# Reshaping a nanobody interface, side chain by side chain

The starting design was a 122-residue nanobody modelled against a Verrucomicrobiota gamma-butyrobetaine hydroxylase-like N-terminal domain-containing protein. All structures and binding outcomes here were computed, and none was measured.

Target sequence: MKPTDIQIIGEEMAIKWDNGDESFVRLAKLRKACPCAGCKGEMDVMGNLYKGPDRPYKLSSFRIRTIKYVGGYAIQPTWEDDHSSGLFAFDYLRAVADSPGDE

Starting nanobody: DVQLVESGGGLVQPGGSLRLSCAASGRTSGILVMGWFRQAPGKEREFIGAIYWFGGDTYYALSEKGRFTISRDNSKNTLYLQMNSLRPEDTAVYYCAAIGFGSKMGSIYKYWGQGTLVTVSS

Predicted structure:
Amino acid sequence: MKPTDIQIIGEEMAIKWDNGDESFVRLAKLRKACPCAGCKGEMDVMGNLYKGPDRPYKLSSFRIRTIKYVGGYAIQPTWEDDHSSGLFAFDYLRAVADSPGDE
Amino acid sequence: DVQLVESGGGLVQPGGSLRLSCAASGRTSGILVMGWFRQAPGKEREFIGAIYWFGGDTYYALSEKGRFTISRDNSKNTLYLQMNSLRPEDTAVYYCAAIGFGSKMGSIYKYWGQGTLVTVSS
Repeated sequence: MKPTDIQIIGEEMAIKWDNGDESFVRLAKLRKACPCAGCKGEMDVMGNLYKGPDRPYKLSSFRIRTIKYVGGYAIQPTWEDDHSSGLFAFDYLRAVADSPGDE
Repeated sequence: DVQLVESGGGLVQPGGSLRLSCAASGRTSGILVMGWFRQAPGKEREFIGAIYWFGGDTYYALSEKGRFTISRDNSKNTLYLQMNSLRPEDTAVYYCAAIGFGSKMGSIYKYWGQGTLVTVSS
């Protein structure tokens, strides 16, 4: 399943999928779900996932400057706070869009 | 919600191998991490290891000594535990569990299987 169109509309990313589905995900939710090593958290000795205390986000952390398509399987946003290390594979992107929000 | 069903348990002799499976069903798009736990009779539940469902990074408990391997097949929504060089002290009920997305980005295991018994004995 692949995106056929991605648009930034206000504070949301609107995604059209190749099966005809549409998703809308808030940019803040997407940023907080960034899958890069620094953002995804660490697993402790008991198997629990800890992301540490509150991250120092700015307003610019929730705005996308550009989006790069990677290898036909992912997108890589560059956020306006210069964060660009997150590679959102399309299946992960869909899971974030479908999940209950931290809105 | 997510439903998890383990299979593949049974009786095996010391030194043997066994592969456990955990089939996930329901709202599997909500799975962030899947893991294996075990509980021997009269003991506390013990973490074995886990895998990030997307990307496939694995983590093993510090007590794990390299005899167990975790893998997954996302196309079948199935988690695997390959256990080699089994010893009598590996006798336990083995559980699969999942961390889902949530308000804390899935910090705890919310979904659990019913378990599958592994007995290592001559």

Numbering ran sequentially along each chain, without an antibody scheme.

The nanobody gathered V33, A50, Y52 and Y59 around target M43, while its framework residue F47 lay against target M46 and G47. In CDR3, S107 paired backbone to backbone with target L49, and Y109 met target G47. Binder F54 and F101 rested on the target helix carrying Y92 and A95, and binder D57 formed a salt bridge with target K40.

Each candidate was built from, and compared with, the best design so far: the incumbent.

## CDR3 along the target strands

The first substitution, G106→Y, replaced a binder glycine that only grazed target L49. The variant was predicted to bind better and became the incumbent. The tyrosine hydrogen-bonded to target D44 and N48 and packed against both and Y50. Binder I99 also reached target N48, while binder M105 gained packing with target Y50 and a backbone bond to K51. A ring with a polar tip probably suited this partly polar surface.

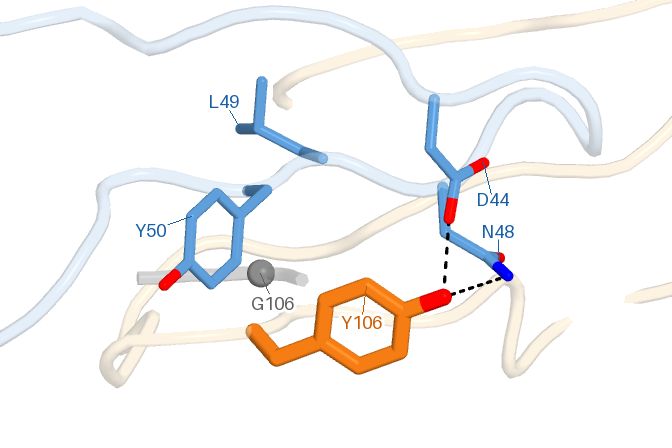
G106→Y beside target D44, N48, L49 and Y50, with the old binder laid onto the new pose (old side chain gray, new orange, target residues blue). In every panel, a dashed line is a polar contact in that particular model; the text goes by what most predictions agree on, which may be fewer bonds.

Y109→Q replaced a tyrosine that lay on target G47 and hydrogen-bonded to its backbone. The substitution severely undermined the predicted interaction, and no reliable pose emerged. Glycine leaves its backbone exposed to a flat ring, a fit that glutamine probably could not reproduce.

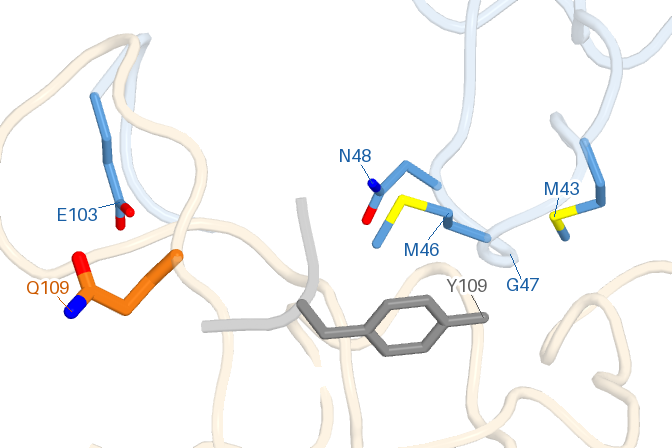
Y109→Q laid onto the earlier pose, near target M43, M46, G47 and N48.

K104→N shortened a lysine that hydrogen-bonded to the backbone of target E103. Predicted affinity went down. The asparagine merely brushed target K51, suggesting that lysine's reach or charge had helped at the target's acidic tail.

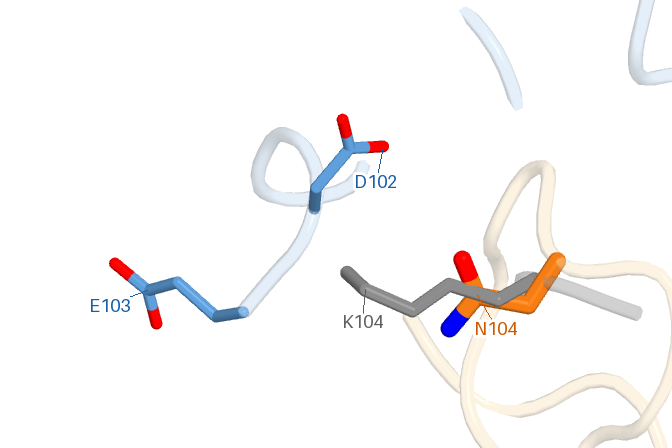
K104→N with target D102 and E103.

## The M43 patch and the target helix

Y52→F/F101→I/I108→K spanned CDR2 and CDR3. Binder Y52 had packed against target K40, M43 and L49 and hydrogen-bonded to the G41 backbone. Binder F101 had covered target Y92, A95, V96 and S99, and binder I108 had touched target N48. This candidate was predicted to bind more tightly than the incumbent and replaced it.

F52 kept its packing without the hydrogen bond, I101 touched target A95 and S99, and K108 stayed on target N48. That asparagine gained a bond to the backbone of binder Y109 but lost packing with binder I99. The contacts did not explain the gain or single out a substitution.

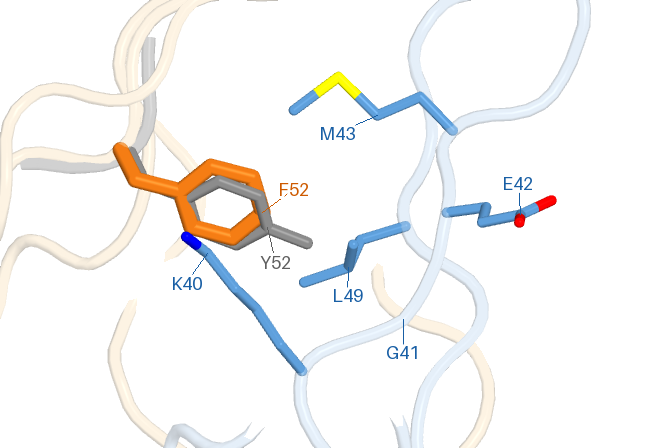
Y52→F among target K40, G41, E42, M43 and L49.

F54→Y/Y59→W altered two CDR2 rings. F54 had rested on target D91, Y92 and A95, while Y59 had packed against target M43 and hydrogen-bonded to its backbone. The variant bound better in the prediction, and both substitutions were carried forward. Y54 kept the same neighbours, W59 covered target E42 as well as M43, and the backbone of binder K104 bonded to target D102. The broader indole may have helped, although neither substitution was tested alone.

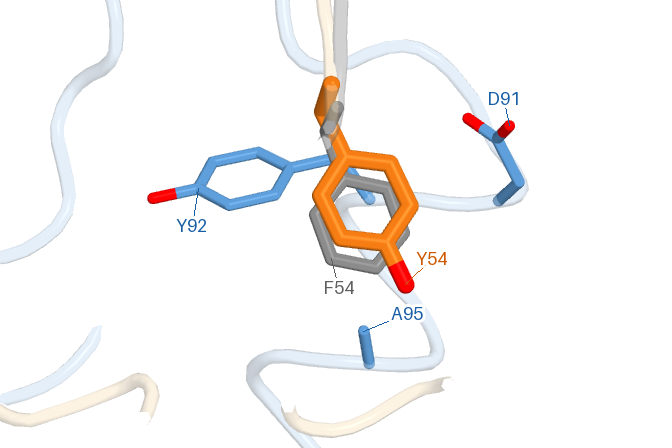
F54→Y against target D91, Y92 and A95.

F52→L/W59→L/G102→P replaced two rings that together covered target K40, E42, M43 and L49, plus a glycine skimming target K51 and D102. With these substitutions, the modelled interaction was greatly weakened. The binder could not be placed with confidence. Leucines may have covered M43 poorly, or proline may have distorted CDR3.

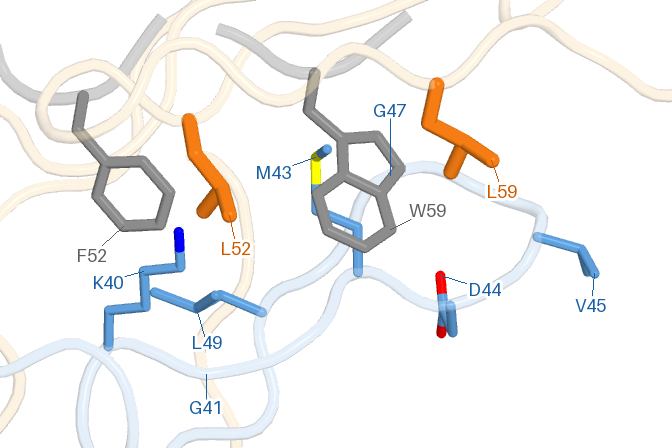
F52→L/W59→L near target K40, M43, D44 and L49.

## The loops around target M43 and G47

In R27→H/Y106→L/Y109→S, the CDR1 arginine had only grazed target D98. Binder Y106 had engaged target D44, N48 and Y50, and binder Y109 had held target G47 and N48. Predicted affinity fell sharply.

The pose shifted, and neither H27 nor S109 kept a steady contact. L106 bonded to target G47 and N48 through its backbone alone. Binder F47 gained packing with target M43 and V45, while binder F52 lost its hold on M43. Removing both tyrosines probably let the nanobody slip.

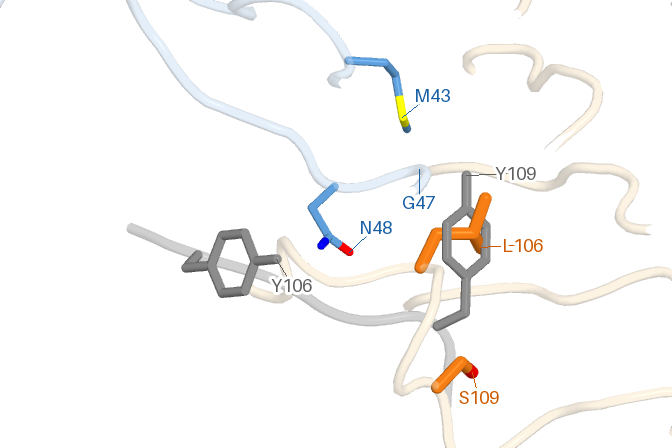
Y106→L/Y109→S near target M43, G47 and N48, with the old binder laid onto the new pose.

Y109→H put a smaller ring where tyrosine had lain across target G47 and N48. The candidate was predicted to bind far less tightly than the incumbent, and its pose was uncertain. Aromatic character alone seemed insufficient, perhaps because histidine could not both cover G47 and reach its backbone.

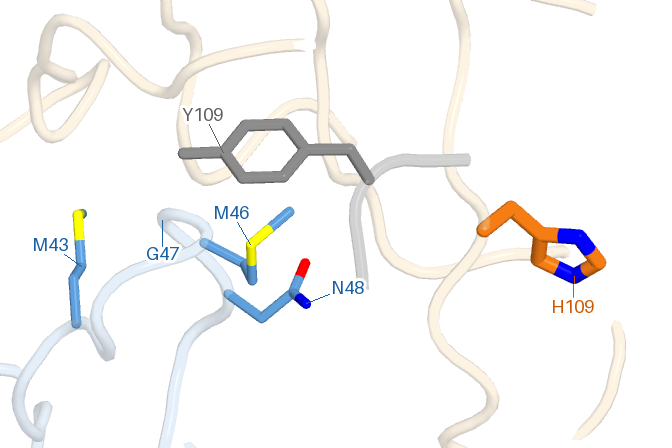
Y109→H laid onto the earlier pose, with target M43, M46, G47 and N48.

F52→H/W59→M changed the phenyl ring on target K40, M43 and L49 and the indole on target E42 and M43. The variant was expected to bind worse. H52 lost target L49 and M59 lost target E42, consistent with this patch favoring broad, largely nonpolar rings.

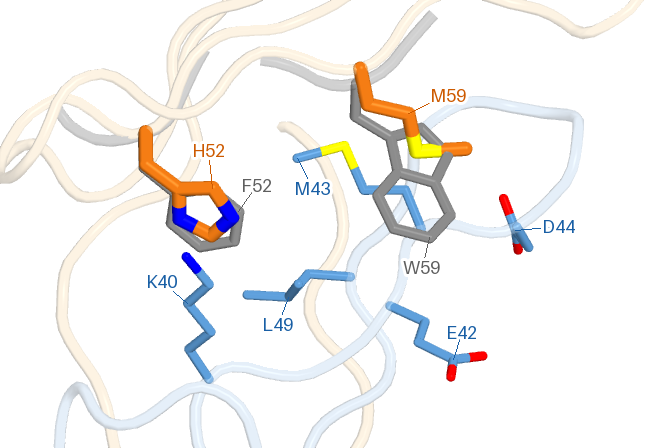
F52→H/W59→M beside target K40, E42, M43, D44 and L49.

F52→Y/Y54→F restored two starting residues, at sites touching target K40, M43 and L49 and target D91, Y92 and A95, respectively. The pair undermined the predicted interaction. Y52 hydrogen-bonded to the target K40 backbone but lost L49, while F54 kept the helix contacts. At least one of the incumbent's two residues therefore seemed useful, and an added hydrogen bond did not guarantee a gain.

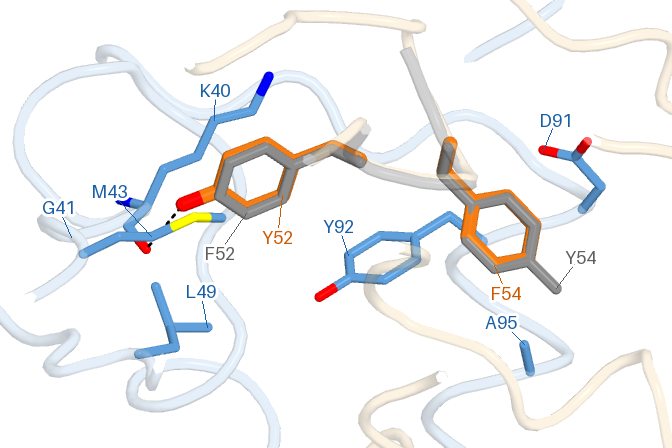
F52→Y/Y54→F with target K40, M43, L49, D91, Y92 and A95.

Y106→H/Y109→L replaced the tyrosine bonded to target D44 and N48 and the one bonded to target G47. Computed affinity dropped steeply, and no dependable pose was found. Both replacements were shorter and lacked the hydroxyl, although the change at position 109 might have been enough by itself.

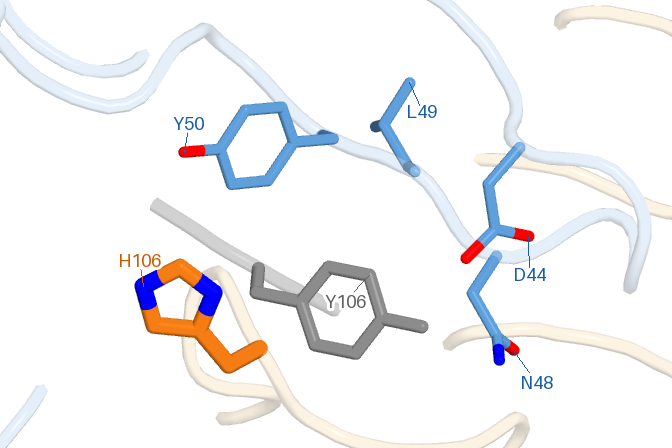
Y106→H laid onto the earlier pose, near target D44, N48, L49 and Y50.

Y109→R exchanged the ring on target G47 and N48 for a long, charged side chain. This candidate was modelled as binding much less tightly than the incumbent, again without a trustworthy pose. Length and hydrogen-bond donors apparently could not stand in for tyrosine's rigid shape.

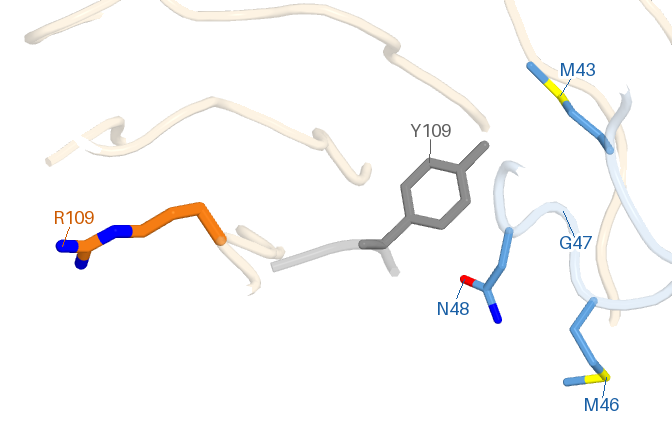
Y109→R laid onto the earlier pose, beside target M43, M46, G47 and N48.

## The helix face and target K40

I101→Y enlarged the binder residue resting on target A95, V96 and S99. The variant was predicted to bind far worse. The tyrosine packed against target K29, A33 and S99 and hydrogen-bonded to the K29 backbone. Binder I99 regained target N48, but binder W59 lost target E42, and binder K104 lost its bond to target D102. Since phenylalanine had fitted on the helix earlier, the hydroxyl may have drawn the ring away.

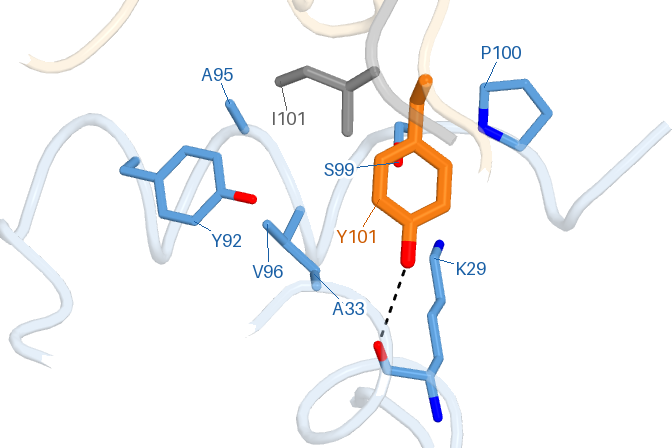
I101→Y among target K29, A33, Y92, A95, V96 and S99.

Y54→W/W59→R/I101→T changed both binder residues touching target A95, along with the indole over target E42 and M43. Together they badly weakened the computed interaction. W54 kept the helix contacts, but R59 held only target M43, and T101 left the helix and just brushed target E103. Lost nonpolar packing was a plausible cause, though the three effects could not be separated.

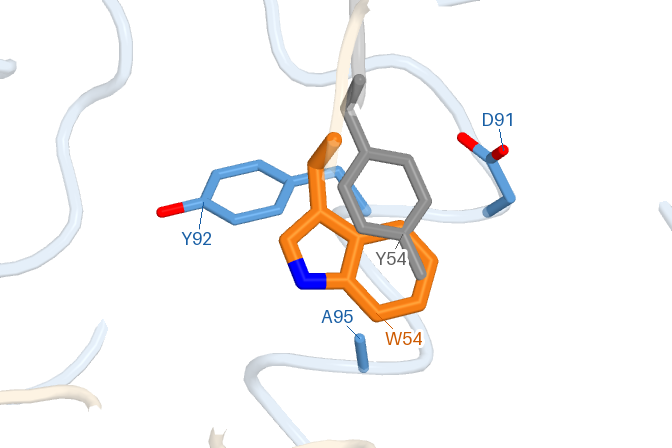
Y54→W against target D91, Y92 and A95.

D57→I removed the CDR2 carboxylate paired with target K40. Predicted affinity went far down. Isoleucine scarcely reached the lysine and could not balance its charge, which suggested that the salt bridge mattered.

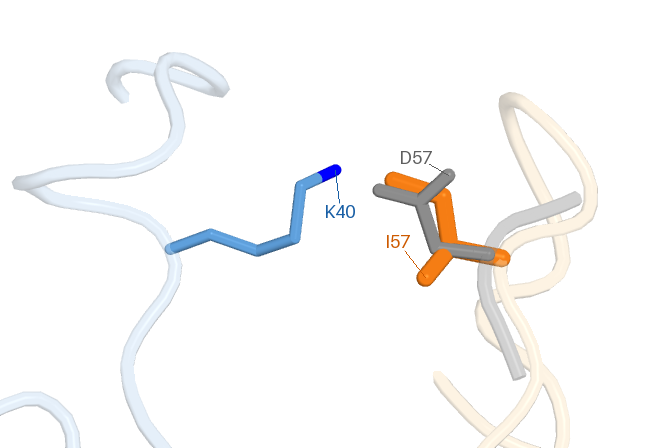
D57→I beside target K40.

## Packing across CDR3 and CDR2

I99→T/M105→F altered an isoleucine lightly touching target G47, N48 and L49, and a methionine that lay on target Y50 and shared a backbone bond with K51. The candidate was expected to bind far less tightly than the incumbent. T99 made no stable contact, while F105 kept the backbone bond but packed against target K51 and Y57. Binder F52 lost target M43 and L49, and binder W59 lost target E42, so the disturbance apparently spread to CDR2.

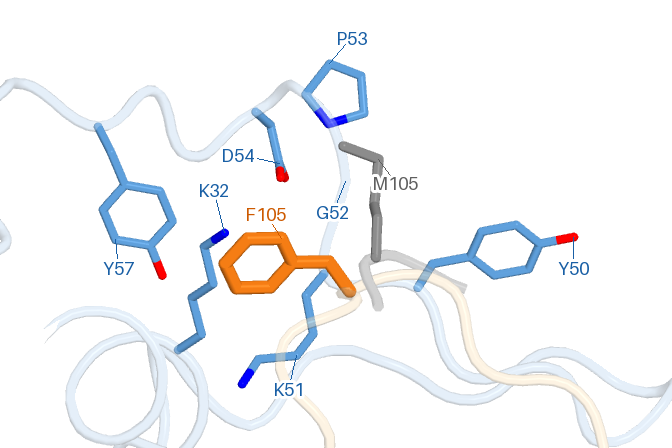
M105→F near target K32, Y50, K51 and Y57.

D57→G/W59→R/I101→L changed the salt-bridge partner of target K40, the ring over target E42 and M43, and the isoleucine on the target helix. The variant bound worse in the prediction and took a different pose. R59 formed a salt bridge with target E12 and packed against I9 and F24, while binder G57 and L101 had no lasting contacts. The new site seemingly did not make up for the old one.

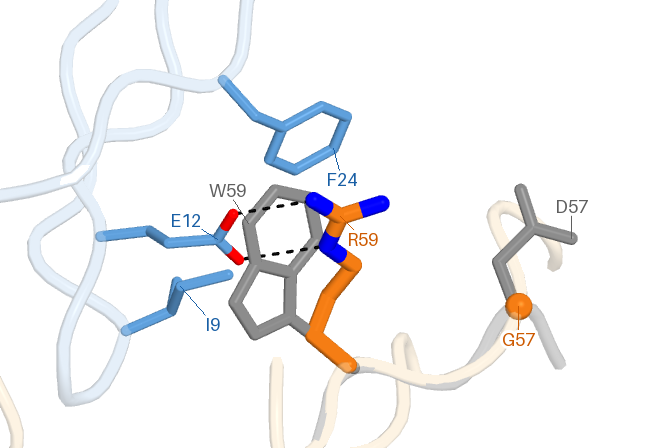
D57→G/W59→R with target I9, E12 and F24, the old binder laid onto the new pose.

Y54→F/W59→Y/I101→L revisited the binder residues on target D91, Y92 and A95, on E42 and M43, and on A95, V96 and S99, respectively. These substitutions strongly undermined the predicted interaction. F54 kept its partners, Y59 lost target E42, and L101 added target Y92. Such modest contact changes did not explain so large a loss.

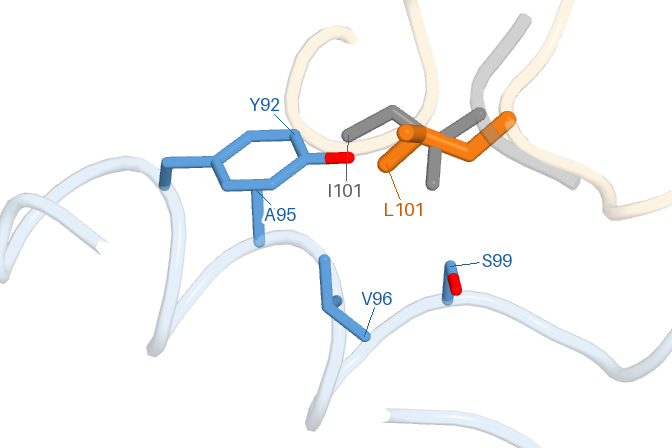
I101→L against target Y92, A95, V96 and S99.

## The whole interface

The best design carried Y52→F/F54→Y/Y59→W/F101→I/G106→Y/I108→K. It was predicted to bind far better than the start, with a confidently modelled interface.

Final nanobody: DVQLVESGGGLVQPGGSLRLSCAASGRTSGILVMGWFRQAPGKEREFIGAIFWYGGDTWYALSEKGRFTISRDNSKNTLYLQMNSLRPEDTAVYYCAAIGIGSKMYSKYKYWGQGTLVTVSS

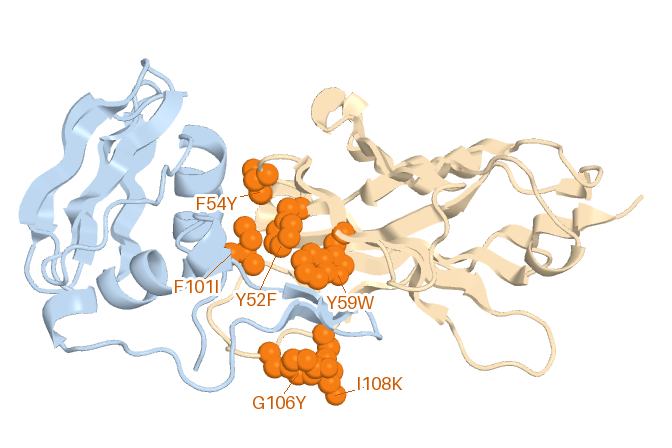
The final complex, with the target pale blue, the binder pale orange and side chains that differ from the start as orange spheres.

Along the target strands, the predictions favored tyrosines at binder positions 106 and 109, the first bonded to target D44 and N48 and the second lying over target G47. Glutamine, histidine and arginine were each very costly at 109. Beside these rings, binder M105 and S107 paired with the target backbone.

Around target M43, the favored binder combination was F52 with W59, and on the helix it was Y54 with the compact, nonpolar I101. These arrived in groups, as did K108, so their individual contributions remained uncertain. Single substitutions supported keeping the acidic D57 opposite target K40 and the long, basic K104 near the target's acidic tail.

The predictions argued against smaller or more polar replacements for the rings around target M43, tyrosine at binder position 101, and the paired I99→T/M105→F. They generally favored keeping established packing over trading it for a new hydrogen bond or salt bridge.